Researcher: The target is a chemotaxis response regulator from Bdellovibrio: MKIRFAVIDDAAFLRELIKNLVTSEGGLCVGEAANGDEAVALVSATLPDLVFLDMVMPLRNGIETAKILKELHPEIKIIGCSTIDQEALVQKAFEAGFDAYLPKPFSKEQLLKEITKVLPHLGESTHGRT

The starting binder is an antibody Fv: VH: QVQLQESGPGLVKPSETLSLTCTVSGFIHPGAFNHWVRQAPGKGLEWLGVIYDEGLAWYNTPFTSRLTISVDTSKNQFSLKLSSVTAADTAVYYCARLDSSGKVHWGQGTLVTVSS VL: EIVLTQSPDFQSVTPKEKVTITCRASQSVSRHLHWYQQKPDQSPKLLIKHASTLVSGIPSRFSGSGSGTDFTLTINSLEAEDAATYYCQQEYAAPFTFGQGTKLEIK

Backbone model:
Amino acid sequence: MKIRFAVIDDAAFLRELIKNLVTSEGGLCVGEAANGDEAVALVSATLPDLVFLDMVMPLRNGIETAKILKELHPEIKIIGCSTIDQEALVQKAFEAGFDAYLPKPFSKEQLLKEITKVLPHLGESTHGRT
Amino acid sequence: QVQLQESGPGLVKPSETLSLTCTVSGFIHPGAFNHWVRQAPGKGLEWLGVIYDEGLAWYNTPFTSRLTISVDTSKNQFSLKLSSVTAADTAVYYCARLDSSGKVHWGQGTLVTVSS
Amino acid sequence: EIVLTQSPDFQSVTPKEKVTITCRASQSVSRHLHWYQQKPDQSPKLLIKHASTLVSGIPSRFSGSGSGTDFTLTINSLEAEDAATYYCQQEYAAPFTFGQGTKLEIK
């Protein structure tokens, strides 16, 4: 299934990793951003199905960014990523509109599991005729 | 208890290929970053490259033409091959693994001497 | 390539003194800066990750601060066992890089 996705993380290395992993499974990266302000502009222009959003970024943190994105585009799914105290942040993240959470570092299997959780594979064609 | 152990020849002739293997043992978390770092005698640490368990690799710029890092998760090993070595490649070589638990594990290091 | 420049290169220090080591990056690395300790004939040991997070098992006399381009490792009340070489490392962007190192010796 082709998922249109954006990657929002201040680390260039991690953006490259996520792009390669999701693209290898047939996803289409529609953009990248390094901070929350760029993220809002990007998402509004491209309207992805899914956003990977770092919870800690300069300028505007991921929690604040997720709230804005969900207010403007409530249909977009947001997977949060963090290397920091995930228990302290998890409740705040879900209250802000994150749909799932992915601790860093992660395996490809963990990434795909969270994607499937928030965007179930496009519904199987029940039948292509009749 | 994750443990890393470097193995390979301690002496390599100039112009030949230096080949090392890092074996990972203990409880192994998938999706890790597997690094090679070296240290010439009396010098600082030099990052050589990293390979993600799924095979994507990044190399330090001076080594892009001579260095290959590979991983074999079925054997819990990752490897380094450095071609066309000179005396300048004499160093202690370390492997290191950053796994999904967020911990970094280092091997003890192995000295490789490039000499005729 | 992101160059990390440490200061000082070398410092001879008295036990119980406060020691400050700086690391300056040639461009912003955000918070993706780590500090390692290396004693003679040993592997590097991670002390501080992500600029300020103390690694489990590391004594609380070690602390880190900074973001962007300027970072500091602080040892409050130096102990004799802290004699070692200290390195900063960035993992903001490949190629990852180390600073040149700071050697601390006990007077």

How does it sit?

Modeller: Numbering each chain sequentially, heavy-chain F33 and W58 and light-chain F96 gather around the target's helical F13. Heavy-chain Y52 lies against target L17 and L21, while light-chain S30, H32 and Y92 meet the loop at target D10 and A11. All structures and outcomes here come from computation, with nothing measured experimentally.

Researcher: Each round builds on the running best. What does light-chain F96→I do in CDR-L3?

Modeller: It is predicted to bind worse. The original ring rests against target F13, and the variant has no reliable pose. Isoleucine probably cannot replace that aromatic contact, so phenylalanine stays.

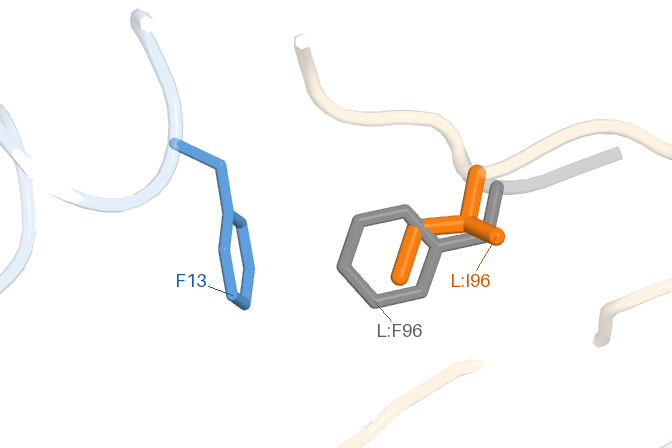
Light-chain F96→I beside target F13, with the old side chain gray, the new one orange and target residues blue. In every panel, a dashed line is a polar contact in that particular model; only those that persist from model to model count as bonds in the text.

Researcher: What about heavy-chain H29→K + L56→N + light-chain V55→A?

Modeller: That is predicted to be very damaging. Of these positions, only heavy-chain L56 in CDR-H2 has a steady contact, against target N20. Losing it may matter, but the variant cannot be placed confidently and no substitution can be singled out.

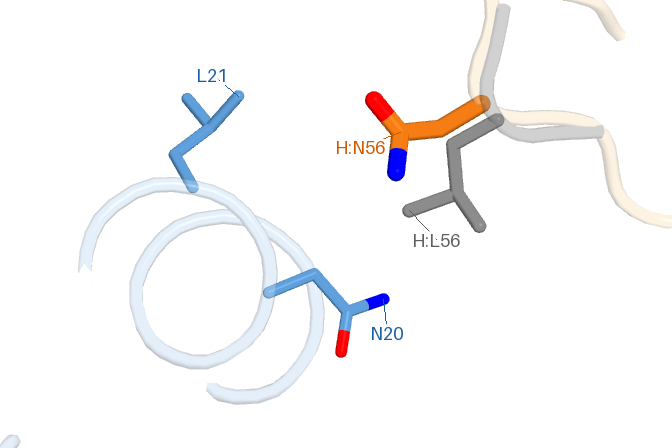
Heavy-chain L56→N with target N20 and L21.

Researcher: And heavy-chain P30→N + L98→N + light-chain H32→I?

Modeller: Together they are predicted to boost binding, and become the running best. Heavy-chain position 30 still grazes target S107, while heavy-chain 98 gives up a faint contact with target P105. In CDR-L1, isoleucine stays against target A11 but lacks histidine's hydrogen bond to target D10.

Elsewhere, light-chain A94 settles onto target F13, heavy-chain E54 leaves target K108, and light-chain Y92 loses its bond to the target's D10 backbone. Extra nonpolar contact at target F13 may help, though these changes do not clearly explain the gain.

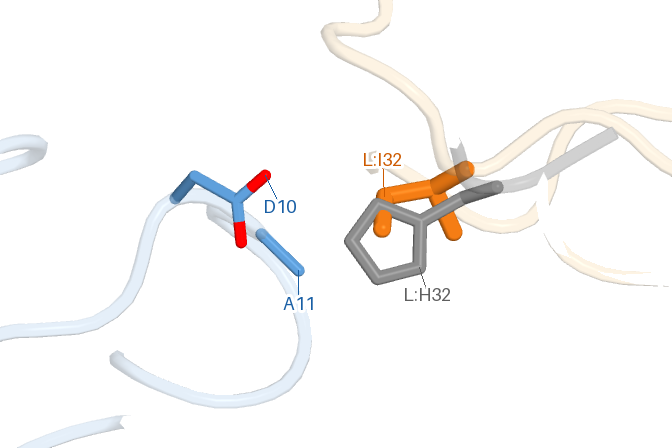
Light-chain H32→I with target D10 and A11.

Researcher: How does heavy-chain E54→D fare in CDR-H2?

Modeller: It is expected to reduce affinity, so glutamate stays. Glutamate has no lasting contact here, and the shorter aspartate only brushes target L21, which leaves the decline unexplained.

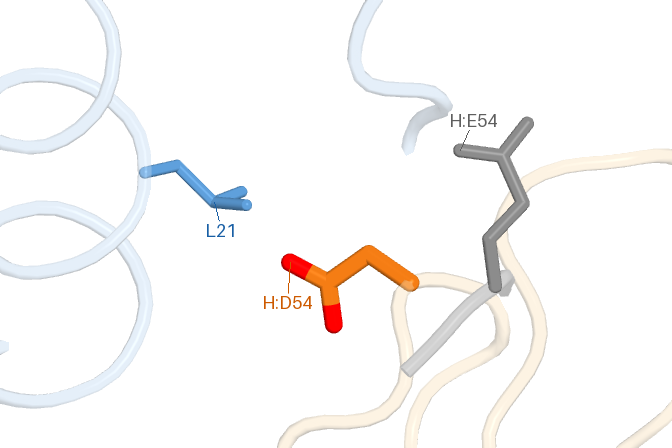
Heavy-chain E54→D with target L21.

Researcher: What comes of heavy-chain S100→T + light-chain E91→Y?

Modeller: The pair is computed to be strongly unfavorable. The serine in CDR-H3 skims target P105, and the glutamate in CDR-L3 skims target F13. Bulkier replacements might crowd the interface, but there is no dependable pose to confirm that.

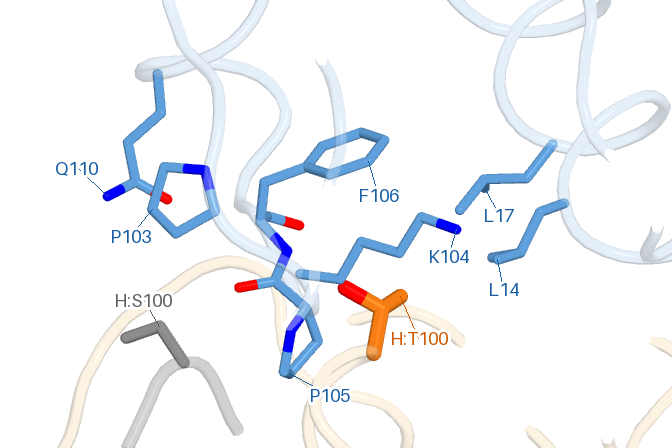
Heavy-chain S100→T, overlaid on the earlier design's pose, with target residues including L14, L17 and P105.

Researcher: And heavy-chain Y52→T + N98→L + light-chain Y92→D?

Modeller: This round is predicted to diminish binding. Threonine keeps only a glancing contact with target L17, losing tyrosine's packing and its hydrogen bonds to the target backbone at F106 and K108. Light-chain D92 retains backbone bonds to target A12 and F13 but loses the packing along target D10 to A12.

Heavy-chain L98, F33, V50 and E54 gain contacts with target P105, L14, F13 and K108, respectively, while light-chain A94 leaves target F13. The losses plausibly outweigh the gains.

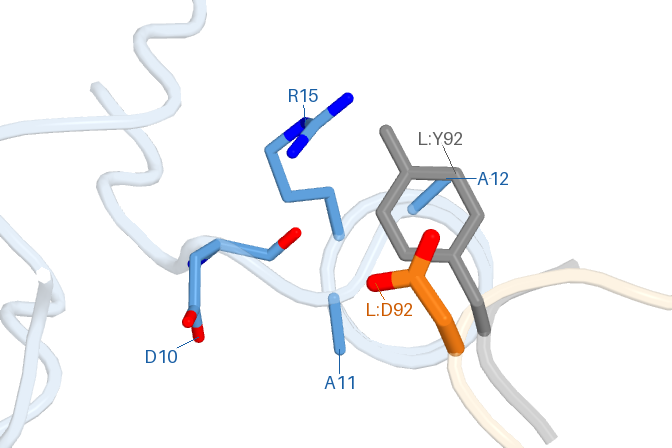
Light-chain Y92→D with target D10, A11, A12 and R15.

Researcher: What does heavy-chain N98→L do alone?

Modeller: It is predicted to be tolerated, with binding about unchanged, so asparagine stays. Unlike asparagine, leucine reaches from CDR-H3 to lie against target P105, and light-chain Y92 regains its bond to the target's D10 backbone. That points to one or both tyrosine substitutions as the previous round's likely problem.

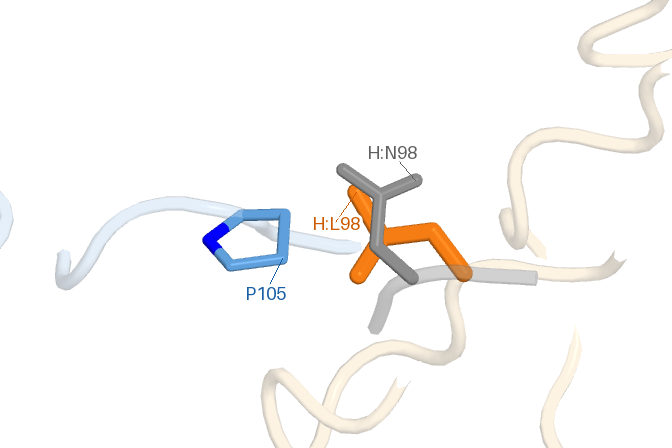
Heavy-chain N98→L with target P105.

Researcher: How about heavy-chain N30→R + light-chain A93→W?

Modeller: That variant is predicted to bind far worse. The asparagine lightly touches target S107, and the alanine sits at the edge of target A12 and F13. Either larger side chain may lack room, though the variant's placement is too uncertain to tell.

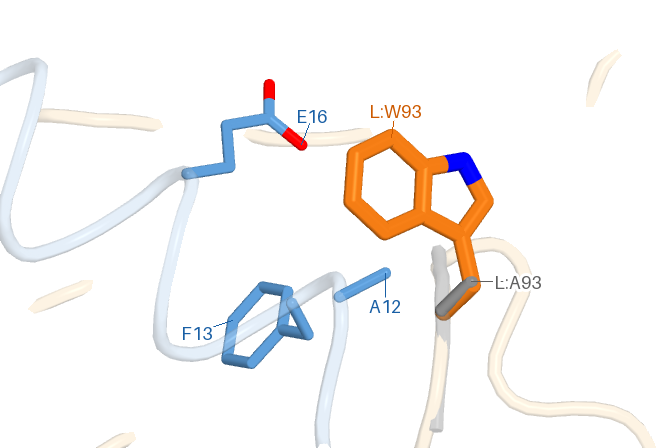
Light-chain A93→W, overlaid on the earlier design's pose, with target A12, F13 and E16.

Researcher: What happens with heavy-chain G31→P + light-chain I32→H?

Modeller: The pair is computed to be neutral, leaving the running best unchanged. Proline in CDR-H1 presses against target P105, F106 and S107, which glycine only grazes, and histidine restores the hydrogen bond to target D10. Heavy-chain Y52 and S100 also pack against target P105, while light-chain A94 loses target F13. Added contacts need not improve predicted binding.

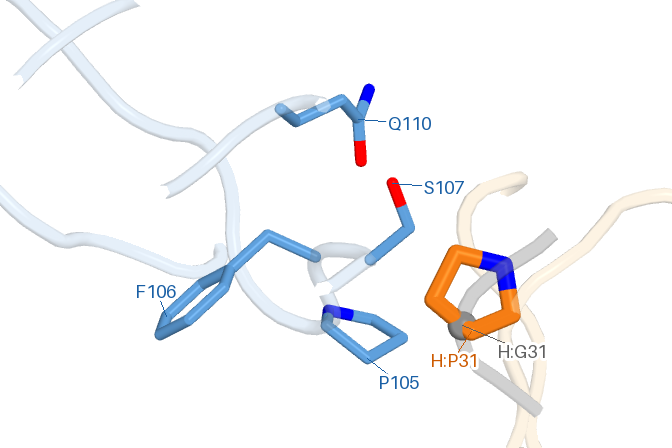
Heavy-chain G31→P with target P105, F106, S107 and Q110.

Researcher: And heavy-chain N30→P + Y52→I?

Modeller: These are expected to enhance affinity, and both carry forward. The restored proline brushes target Q110, where asparagine brushed target S107. Isoleucine only skims target L17 and L21 and loses tyrosine's hydrogen bonds.

However, heavy-chain E54 now lies against target K108 and bonds to its backbone, and light-chain R31 forms a salt bridge with target D10. A compact hydrophobic side chain may let its neighbors settle better, but neither substitution is isolated.

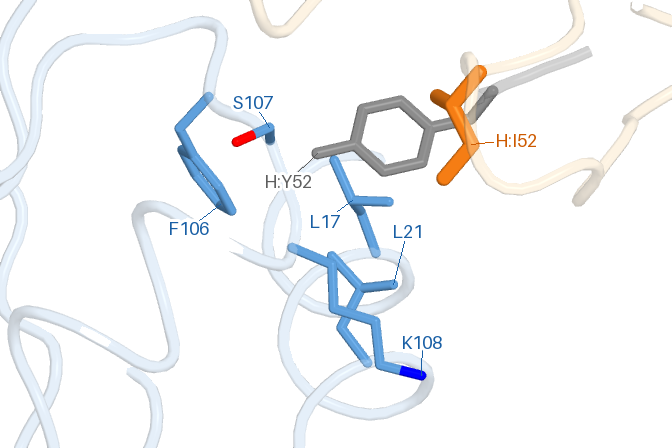
Heavy-chain Y52→I with target L17, L21, F106, S107 and K108.

Researcher: What about heavy-chain G31→Y + E54→R + light-chain A94→Y?

Modeller: They are predicted to diminish binding sharply. No trustworthy pose emerges, so the reasons are tentative. Arginine would put a positive charge where glutamate meets target K108, also positive. The tyrosines add bulk where glycine borders the target's P105 loop and alanine fits against target F13.

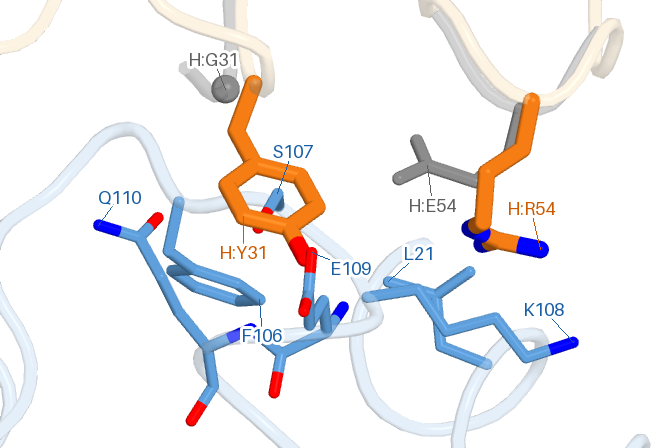
Heavy-chain E54→R + G31→Y, overlaid on the earlier design's pose, with target residues including F106, S107, K108 and Q110.

Researcher: What does heavy-chain E54→D do on this running best?

Modeller: Here it is predicted to be advantageous, and it is kept. Aspartate preserves glutamate's packing and backbone hydrogen bond at target K108, while heavy-chain I52 closes onto target L21.

The same substitution is computed to be unfavorable alongside heavy-chain N30 and Y52. Perhaps the shorter acid draws CDR-H2 closer only once the bulky tyrosine is gone.

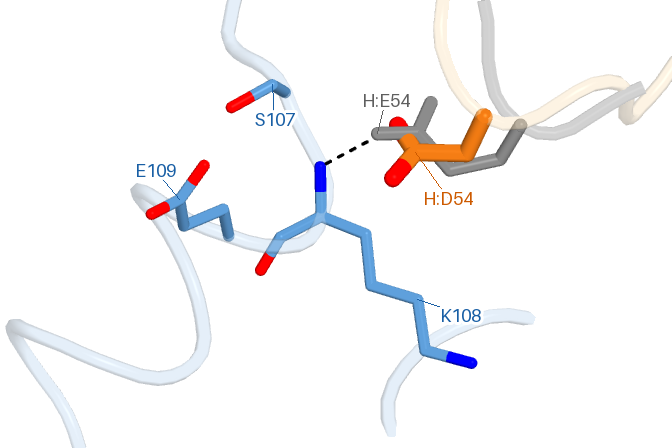
Heavy-chain E54→D with target S107, K108 and E109.

Researcher: How do heavy-chain G31→Y + S101→Y + light-chain Y92→F fare?

Modeller: They are expected to reduce affinity greatly. Where contacts were faint, heavy-chain Y31 now lies against target F106, S107 and Q110, and heavy-chain Y101 against target I84, whose backbone also bonds to heavy-chain S100. Light-chain F92 keeps tyrosine's contacts and adds packing against target D10.

Heavy-chain W58 does lose its packing against target E16, but the contacts do not account for so large a drop.

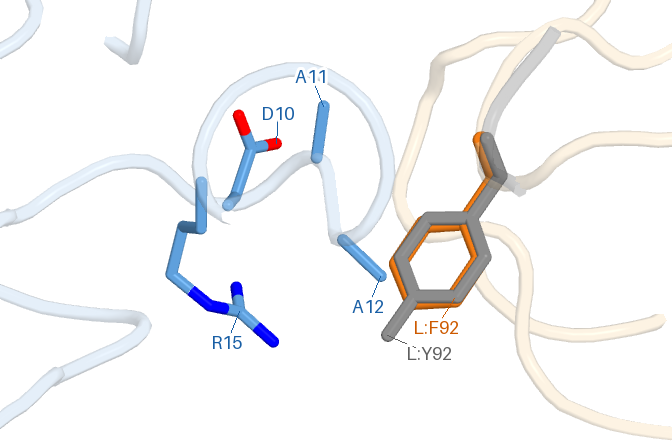
Light-chain Y92→F with target D10, A11, A12 and R15.

Researcher: And heavy-chain I52→F + D54→E + W58→F?

Modeller: This CDR-H2 combination is computed to be highly unfavorable. Heavy-chain F52 holds target L17 but loses target L21, and glutamate stays against target K108 without the backbone bond. Heavy-chain F58 still meets target F13 and E16, but loses target L17 and, lacking the indole NH, the hydrogen bond to target E16. Any of these losses could contribute.

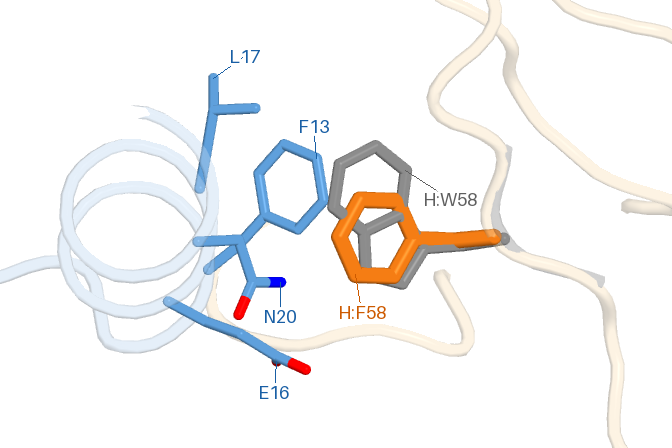
Heavy-chain W58→F with target F13, E16, L17 and N20.

Researcher: Which design ranks best overall?

Modeller: The one carrying heavy-chain Y52→I + E54→D + L98→N + light-chain H32→I, which is predicted to bind far better than the start and has a confidently modelled interface.

Its sequence is: VH: QVQLQESGPGLVKPSETLSLTCTVSGFIHPGAFNHWVRQAPGKGLEWLGVIIDDGLAWYNTPFTSRLTISVDTSKNQFSLKLSSVTAADTAVYYCARNDSSGKVHWGQGTLVTVSS VL: EIVLTQSPDFQSVTPKEKVTITCRASQSVSRILHWYQQKPDQSPKLLIKHASTLVSGIPSRFSGSGSGTDFTLTINSLEAEDAATYYCQQEYAAPFTFGQGTKLEIK

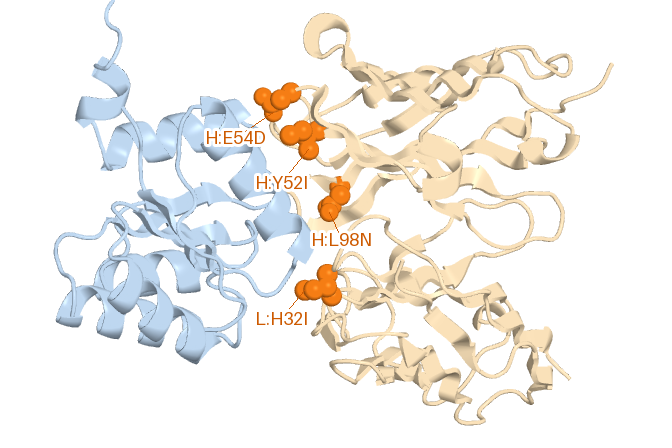
The whole final complex, with the target pale blue, the binder pale orange and side chains that differ from the start as orange spheres.

Researcher: What does this target want from a binder?

Modeller: The predictions favor a hydrophobic cover over the target helix bearing F13, L14, L17 and L21. Aromatic heavy-chain F33 and W58 and light-chain F96 surround target F13, with small light-chain A94 beside them and the tryptophan bonding to target E16. Compact heavy-chain I52 meets target L17 and L21, and in that setting a short acid at heavy-chain 54 suits target K108.

Around this core, light-chain S30 and R31 offer polar and positive partners to target D10, and framework light-chain K49 pairs with target D85. Nonpolar light-chain I32 covers target A11, while light-chain Y92 supplies ring packing and backbone bonds at the start of the helix.

The predictions disfavor replacing the ring at light-chain 96 with isoleucine. On evidence from combined substitutions only, they also caution against a positive charge at heavy-chain 54, losing the indole at heavy-chain 58, and large aromatics at heavy-chain 31 or light-chain 91, 93 and 94.